# Shaping a nanobody against a SnoaL-like protein

The target was a SnoaL-like domain-containing protein from Bacteroidota.

Target sequence: MASLYSNPAEFKDPAFGLEAVPQTREEIAAKYQEMGEMFPDIKDEVVNVYPSGANHVVVEFVSSGSAPDGTKWSLPICTIFTVENGLITKDYTYYNNTPEE

Starting nanobody, numbered sequentially rather than by an antibody scheme: DVQLQASGGGSVQAGGSLRLSCVASQNLNSGAFMGWYRQVPGSQRERVALIYDDASLLAGSVEGRFTISRDNAKNSIYLQMNNLKPEDSAVYYCRAYGYREYWGQGTQVTVSS

Folding the sequences together gives this model.
Amino acid sequence: MASLYSNPAEFKDPAFGLEAVPQTREEIAAKYQEMGEMFPDIKDEVVNVYPSGANHVVVEFVSSGSAPDGTKWSLPICTIFTVENGLITKDYTYYNNTPEE
Amino acid sequence: DVQLQASGGGSVQAGGSLRLSCVASQNLNSGAFMGWYRQVPGSQRERVALIYDDASLLAGSVEGRFTISRDNAKNSIYLQMNNLKPEDSAVYYCRAYGYREYWGQGTQVTVSS
């Protein structure tokens, strides 16, 4: 997974705040590892893929899993990838990050 | 940068309880992993508990005895340690990981037989 990325790559994610941040391959892998430990059944299902020009792909997918207490969750996500020289250089992700009451 | 301050360690006899606290200097949003790790001299740090939003995991060796909780209004996590055993003696560190990793300075827990 992390080998698909340039090192570093630029990320936007609502969990990181408003700005793009650089992430090394090691940081990307560490985040995925902890997600997998908390949510062992985590799954991303691609819904749509929209190529845009030579260097961008927009992907809609649904991320889902079960919390350790068995509660199931599901989150529609949109990611815009920038691909340069066969590697992902930017990974801009958008989803509803609003806490539920 | 985020600073983490751990407290609540001390000396207790086996069977006793302690509550550790870790306060972050800034609000860490719900997308941060937070947790407790412990280290005995000569060994690697081991994860004791991990919390992400409302989801939590405990190491098998402490399950049923320890509980991790989070109070977002106070930028804090807690580790309630019950039925302590001598093998729980260690320096306990809190950790937060949003887009980068932050560690607290640690708090010593000593459990005597």

All structures and binding outcomes here were computed, not measured.

## CDR2 and its neighbours along the target helix

For the L57→F mutant, predicted binding affinity declined sharply. In the starting nanobody, which served as the working design, L57 of CDR2 rested against target M38 and P68. The mutant could not be placed reliably, so a poor fit of the rigid ring was only an inference.

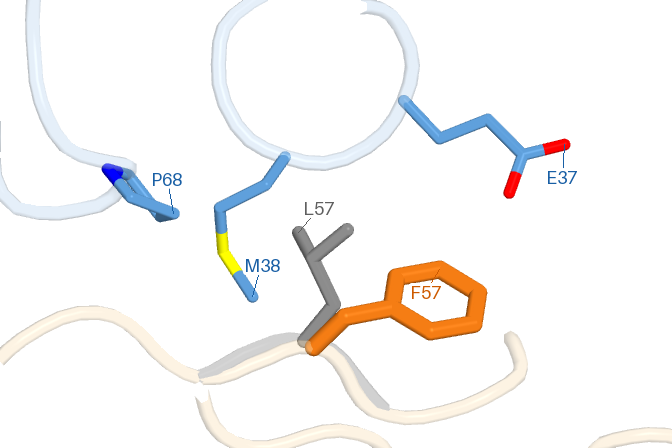
L57→F is overlaid on the earlier pose near target E37, M38 and P68, with the old side chain gray, the new one orange and target residues blue. Dashes in these pictures mark polar contacts in a single prediction; the discussion ignores those that don't recur across predictions.

For the Y52→D mutant, modelled affinity fell far below that of the working design. Binder Y52 had lain on target M35, M38 and F39, and no dependable pose emerged without it. Aspartate probably covered this hydrophobic patch poorly and brought a charge that was costly to bury.

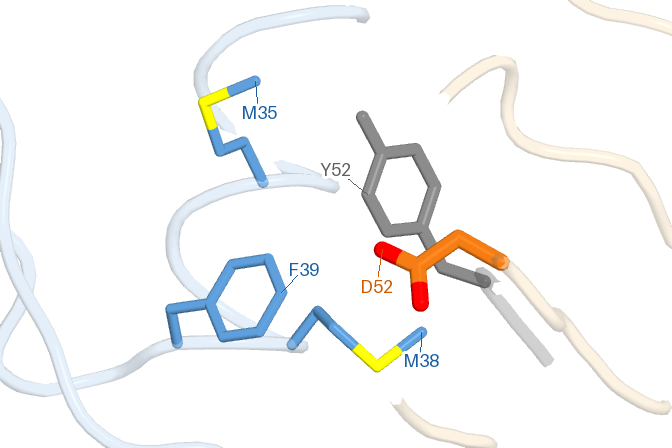
Y52→D is shown beside target M35, M38 and F39.

Following G31→Q, R95→I and Y97→W, the nanobody was predicted to bind much more weakly. The backbone of G31 in CDR1 had hydrogen-bonded to target K31. In CDR3, R95 had formed a salt bridge with target E34, and Y97 had touched target A30. The mutant's placement was uncertain, and no single replacement could be blamed.

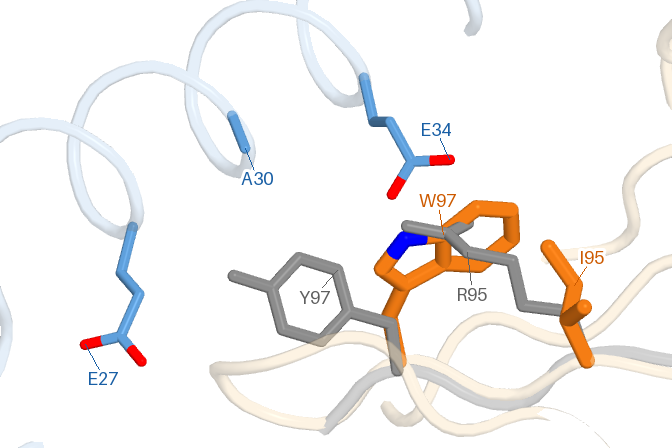
Y97→W and R95→I are overlaid on the earlier pose near target E27, A30 and E34.

Together, A55→Y, L57→R and Y97→R were likely neutral for predicted binding. Binder Y55 kept alanine's contacts with target M38 and F39 and reached A67 and P68. Binder R57 retained leucine's packing, added target P40 and hydrogen-bonded to the backbone of E37 and M38, while binder R97 traded target A30 for a salt bridge with E34. Losses may have offset these gains: binder F33 left target K31 and M38, and binder G98 lost its backbone bond to target K31. The working design stayed unchanged.

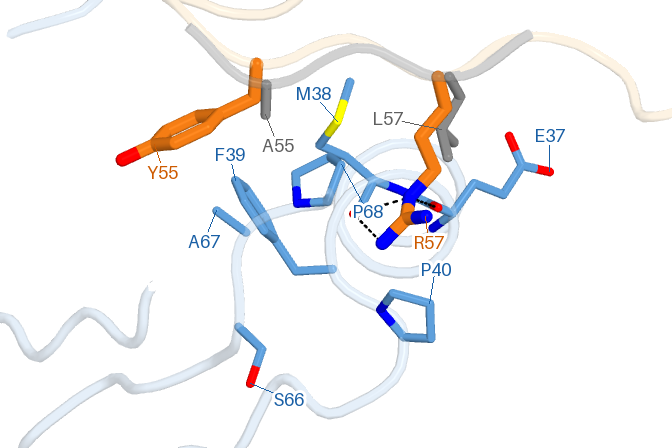
L57→R and A55→Y are shown with target E37, M38, F39, P40, A67 and P68.

## The polar edges and the hydrophobic centre

For the mutant with D53→R, S56→T and R100→H, predicted affinity improved. Neither D53 nor R100 of the binder had held a steady contact. Now R53 hydrogen-bonded to target N97, and H100 both hydrogen-bonded to and leaned on target E27. Binder T56, like the serine, only grazed target M38 and P68. In CDR1, S30 and G31 gained backbone bonds to target A15 as binder N29 lost its own bond there. The new polar contacts plausibly helped, though their shares could not be separated. All three replacements entered the working design.

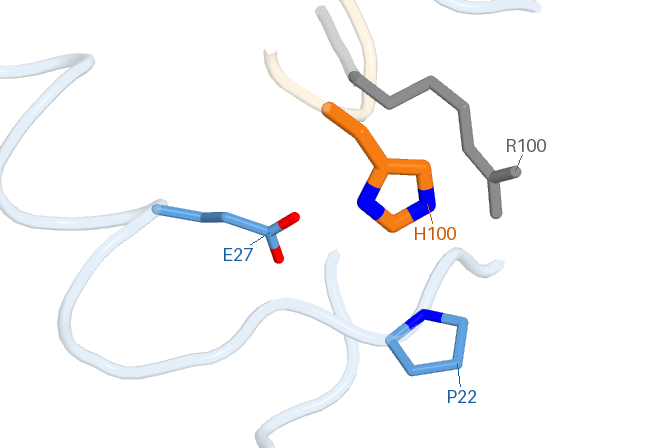
R100→H is shown near target P22 and E27.

For the mutant with Y52→V, T56→I and G98→V, computed affinity fell steeply against the new working design. Binder Y52 had covered target M35 and F39, binder T56 had been peripheral, and the backbone of binder G98 had bonded to target K31. No trustworthy pose resulted. Valine may have been too short at 52 or too bulky at 98, since glycine permits backbone shapes that branched residues resist.

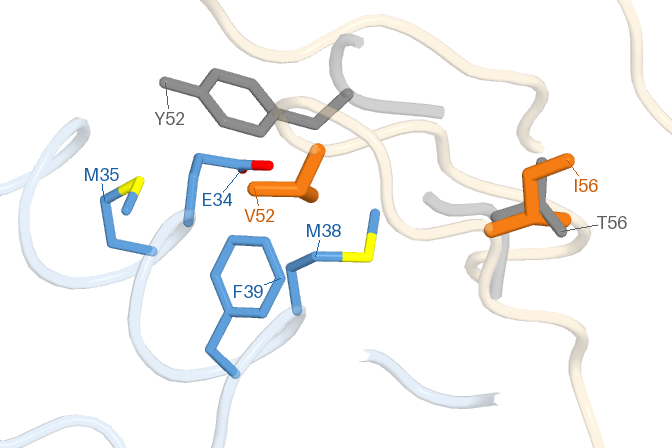
Y52→V and T56→I are overlaid on the earlier pose near target E34, M35, M38 and F39.

Following N29→D, G31→W, F33→M and R53→Y, the nanobody was expected to bind more weakly. Its pose shifted. Binder position 29 moved from target F16 to A15 and N97, and binder W31 gave up the bond to target A15 to lie against W73, L75, Y95 and N97. Binder M33 still met target E34 and M35, while binder Y53 exchanged target N97 for W73 and E100. The fresh contacts apparently did not repay the lost ones, which included binder S30's bond to target A15.

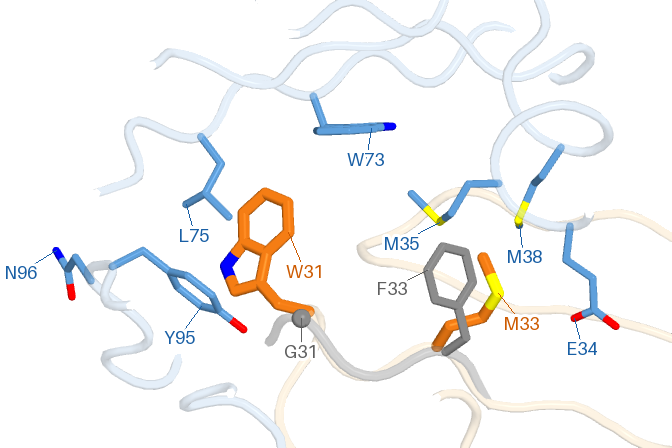
G31→W and F33→M are shown near target E34, M35, W73, L75 and Y95, with the old binder overlaid on the new pose.

Y97→L was likely beneficial for predicted binding. The tyrosine had rested on target E27 and A30, whereas leucine settled against A30, K31 and E34. Binder R47 gained a salt bridge with target E34, although hydrogen bonds from binder G98 and Y99 disappeared. A compact aliphatic group may have fitted better against the carbon stems of the helix's charged residues. L97 was carried forward.

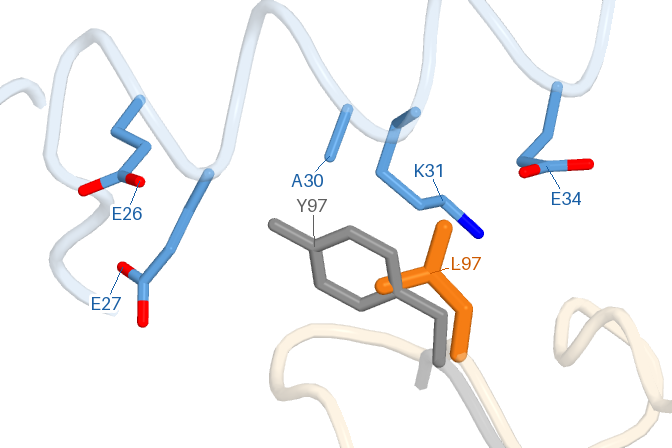
Y97→L is shown against target E27, A30, K31 and E34.

## CDR2 against the target loops

For the R53→I mutant, predicted affinity declined. Arginine had hydrogen-bonded to target N97, but isoleucine found no lasting partner, and binder S30 also lost its bonds to target A15 and N97. This suggested that the site rewarded a long, polar side chain.

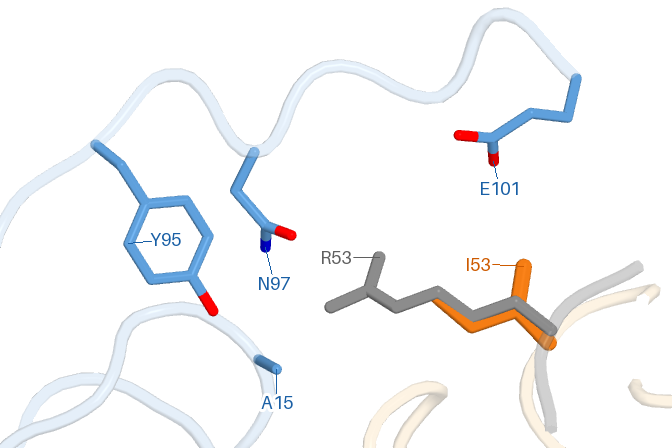
R53→I is shown near target A15, Y95 and N97.

For the L57→S mutant, modelled affinity fell relative to the working design. Leucine had spanned target M38 and P68, while serine reached only M38. It was probably too short to cover both nonpolar surfaces.

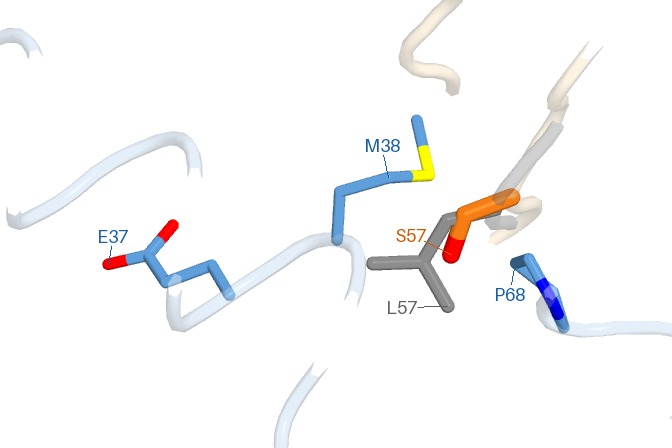
L57→S is shown beside target E37, M38 and P68.

Following L57→F, now made in the updated working design, the nanobody was again predicted to bind far more weakly. This time a pose was available: phenylalanine touched target M38 but lost P68, and binder S30 lost its bond to target N97. With both a smaller and a larger residue missing P68, shape and flexibility seemed to matter more than bulk. The contacts did not fully explain the size of this drop.

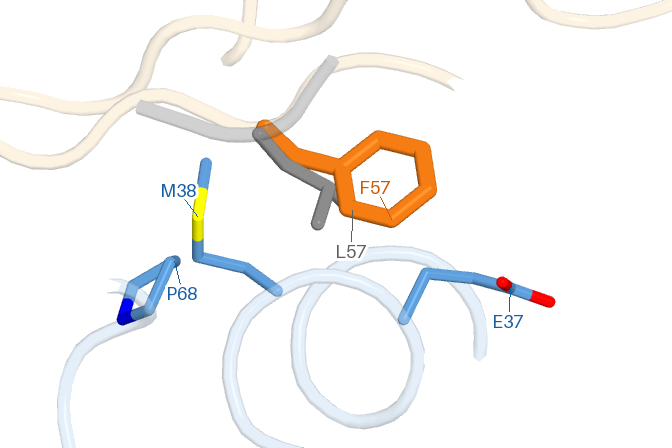
L57→F is shown beside target E37, M38 and P68.

## CDR1 and the surface around target F16

Together, S30→Q, G31→H, Y52→F and T56→D were likely detrimental to predicted binding. Binder S30 had bonded to target A15 and N97, whereas glutamine only brushed A15 and P99. Binder H31, F33 and F52 gathered on target F16 as binder N29 left it. F52 also lacked the tyrosine's contact with target M38, and binder D56 stayed marginal. Extra packing may have been a poor trade for the lost hydrogen bonds.

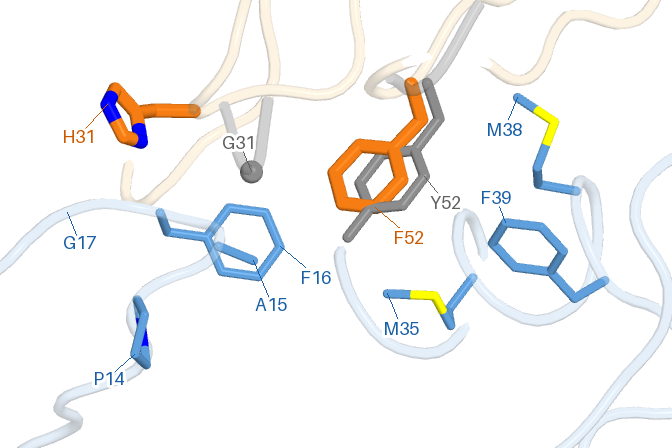
Y52→F and G31→H are shown with target A15, F16, M35, M38 and F39.

For the mutant with N29→F, G31→I, A32→L and F33→R, computed affinity declined greatly. Binder N29 had rested on target F16, which binder G31 and A32 only skimmed, and binder F33 had covered target E34 and M35. The mutant had no reliable pose. Crowding the loop and placing a charge beside methionine were both plausible causes.

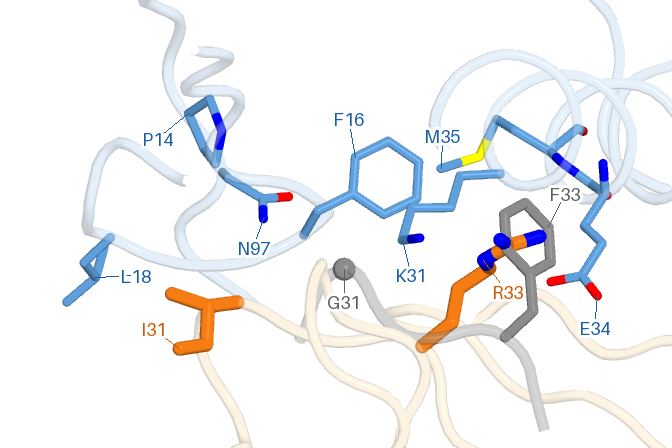
F33→R and G31→I are shown near target F16, K31, E34 and M35.

For the F33→Y mutant, predicted affinity fell below that of the working design. The ring still lay on target E34 and M35, but binder Y52 lost target M35 and binder S30 lost its bond to target N97. Even one added hydroxyl appeared to unsettle the surrounding fit.

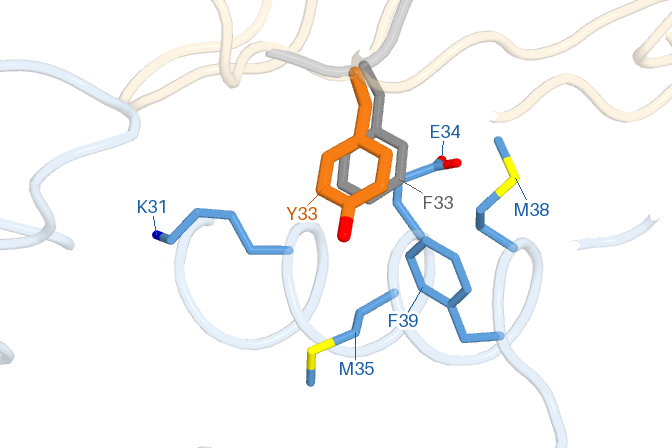
F33→Y is shown against target K31, E34, M35 and M38.

Following N29→F, G31→A and A55→V, the nanobody was expected to bind more weakly. Binder F29 lost asparagine's contact with target F16, which binder A31 picked up, and binder V55 added target P68 to M38 and F39. Meanwhile, binder S30 lost its bonds to target A15 and N97, and binder Y52 left target M38. Disturbed CDR1 hydrogen bonding was again a possible cost.

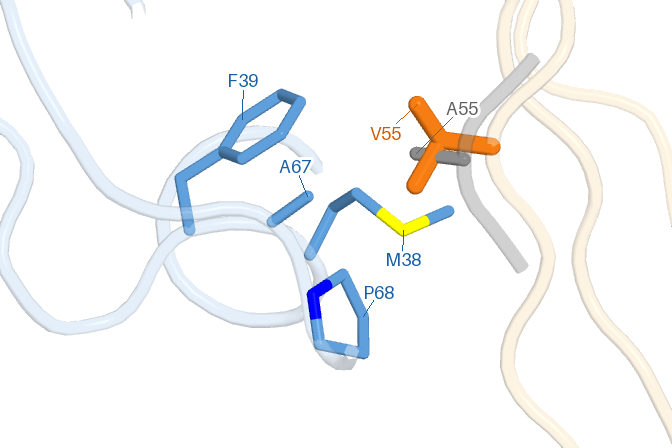
A55→V is shown with target M38, F39, A67 and P68.

## Contacts from target F16 to E34 and E37

The combination of N29→G, A55→F, L57→K and Y99→L was likely beneficial for predicted binding. Binder G29 only grazed target A15 and F16, while binder F55 extended alanine's footprint on target M38 and F39 to A67. Binder K57 preserved leucine's packing on target M38 and P68 and added both a salt bridge to E37 and a hydrogen bond to its backbone. Lysine's flexible carbon chain and charged tip seemed well suited to this mixed surface.

Binder L99 shed tyrosine's contacts with target F11 and D13 but kept F16, V21 and the backbone bond to Q23. Binder G98 regained its bond to target K31, though binder Y52 left target M38. No replacement was tested alone, so the credit belonged to the set, and all four joined the working design.

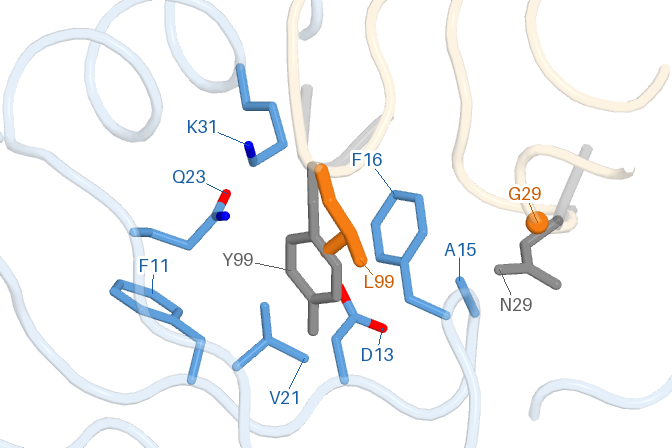
Y99→L and N29→G are shown near target F11, A15, F16, V21 and Q23.

For the R95→H mutant, predicted affinity held steady. Arginine's salt bridge with target E34 gave way to a glancing contact, and binder R47 lost its bridge to target E37. These pairings may have added little because other binder residues, R47 for E34 and K57 for E37, could still meet the two glutamates. The working design kept R95.

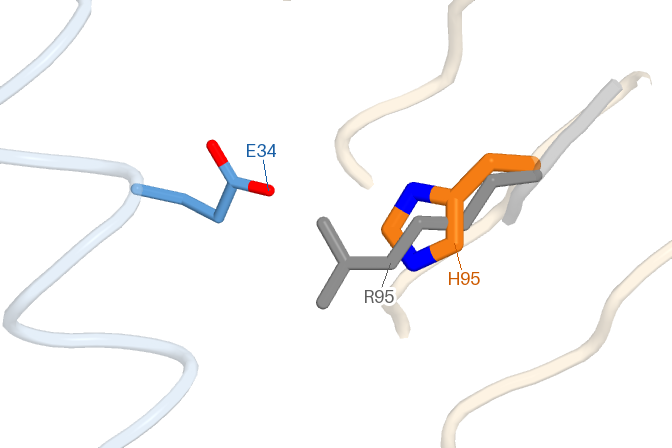
R95→H is shown beside target E34.

For the mutant with F33→L, K57→R and G98→V, modelled affinity fell far below that of the working design. Binder L33 still touched target E34 and M35. Binder R57 kept lysine's packing and bonded to the backbone of target E37 and M38, but lacked the salt bridge. Binder V98 lost the backbone bond to target K31, and binder S30 and G31 lost their bonds to target A15. Both mutants containing G98→V fared very poorly, which cast suspicion on it without isolating it.

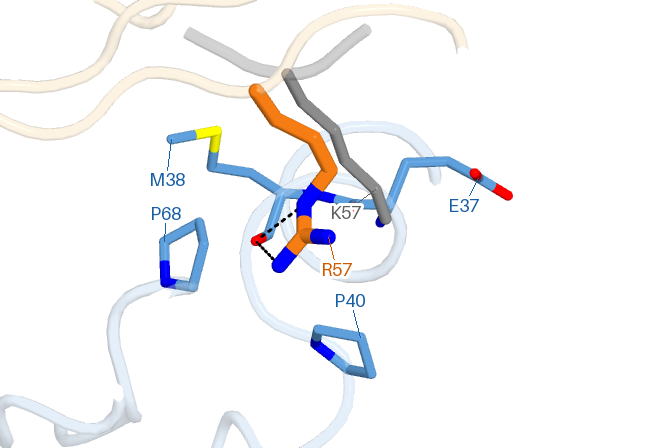
K57→R is shown with target E37, M38, P40 and P68.

## The interface as a whole

The best design carried N29→G, D53→R, A55→F, S56→T, L57→K, Y97→L, Y99→L and R100→H. It was predicted to bind far better than the starting nanobody, with a confidently modelled interface.

Final sequence: DVQLQASGGGSVQAGGSLRLSCVASQNLGSGAFMGWYRQVPGSQRERVALIYRDFTKLAGSVEGRFTISRDNAKNSIYLQMNNLKPEDSAVYYCRALGLHEYWGQGTQVTVSS

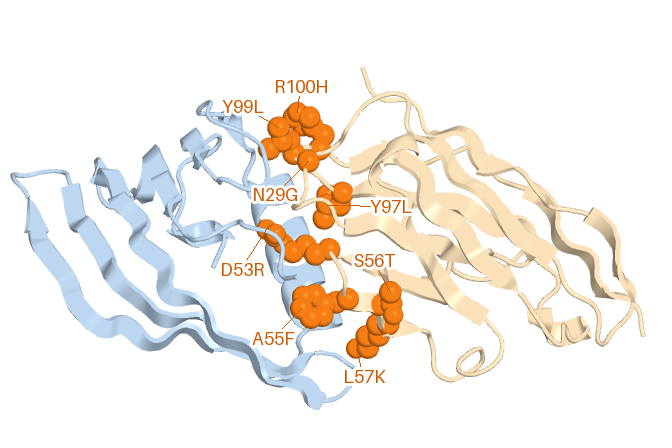
The final complex is shown with the target pale blue, the binder pale orange and side chains that differ from the start as orange spheres.

The predictions favored a hydrophobic centre, with binder F33, L50, Y52 and F55 covering target M35, M38 and F39. Binder position 57 did best with a side chain that spanned target M38 and P68, as leucine did, and lysine also paired with target E37. In CDR3, leucine suited position 97 against the helix, and the best design placed L99 on target F16 and V21.

Around that centre, the predictions favored polar anchors: binder R53 at target Y95 and N97, binder H100 at target E27, and basic residues facing target E34 and E37. The small binder residues S30, G31 and G98 supplied backbone bonds to target A15 and K31. The changes to avoid were serine or phenylalanine at 57, aspartate at 52, tyrosine at 33 and isoleucine at 53. Enlarging G31 or G98 was also disfavored, although that evidence came only from combined replacements.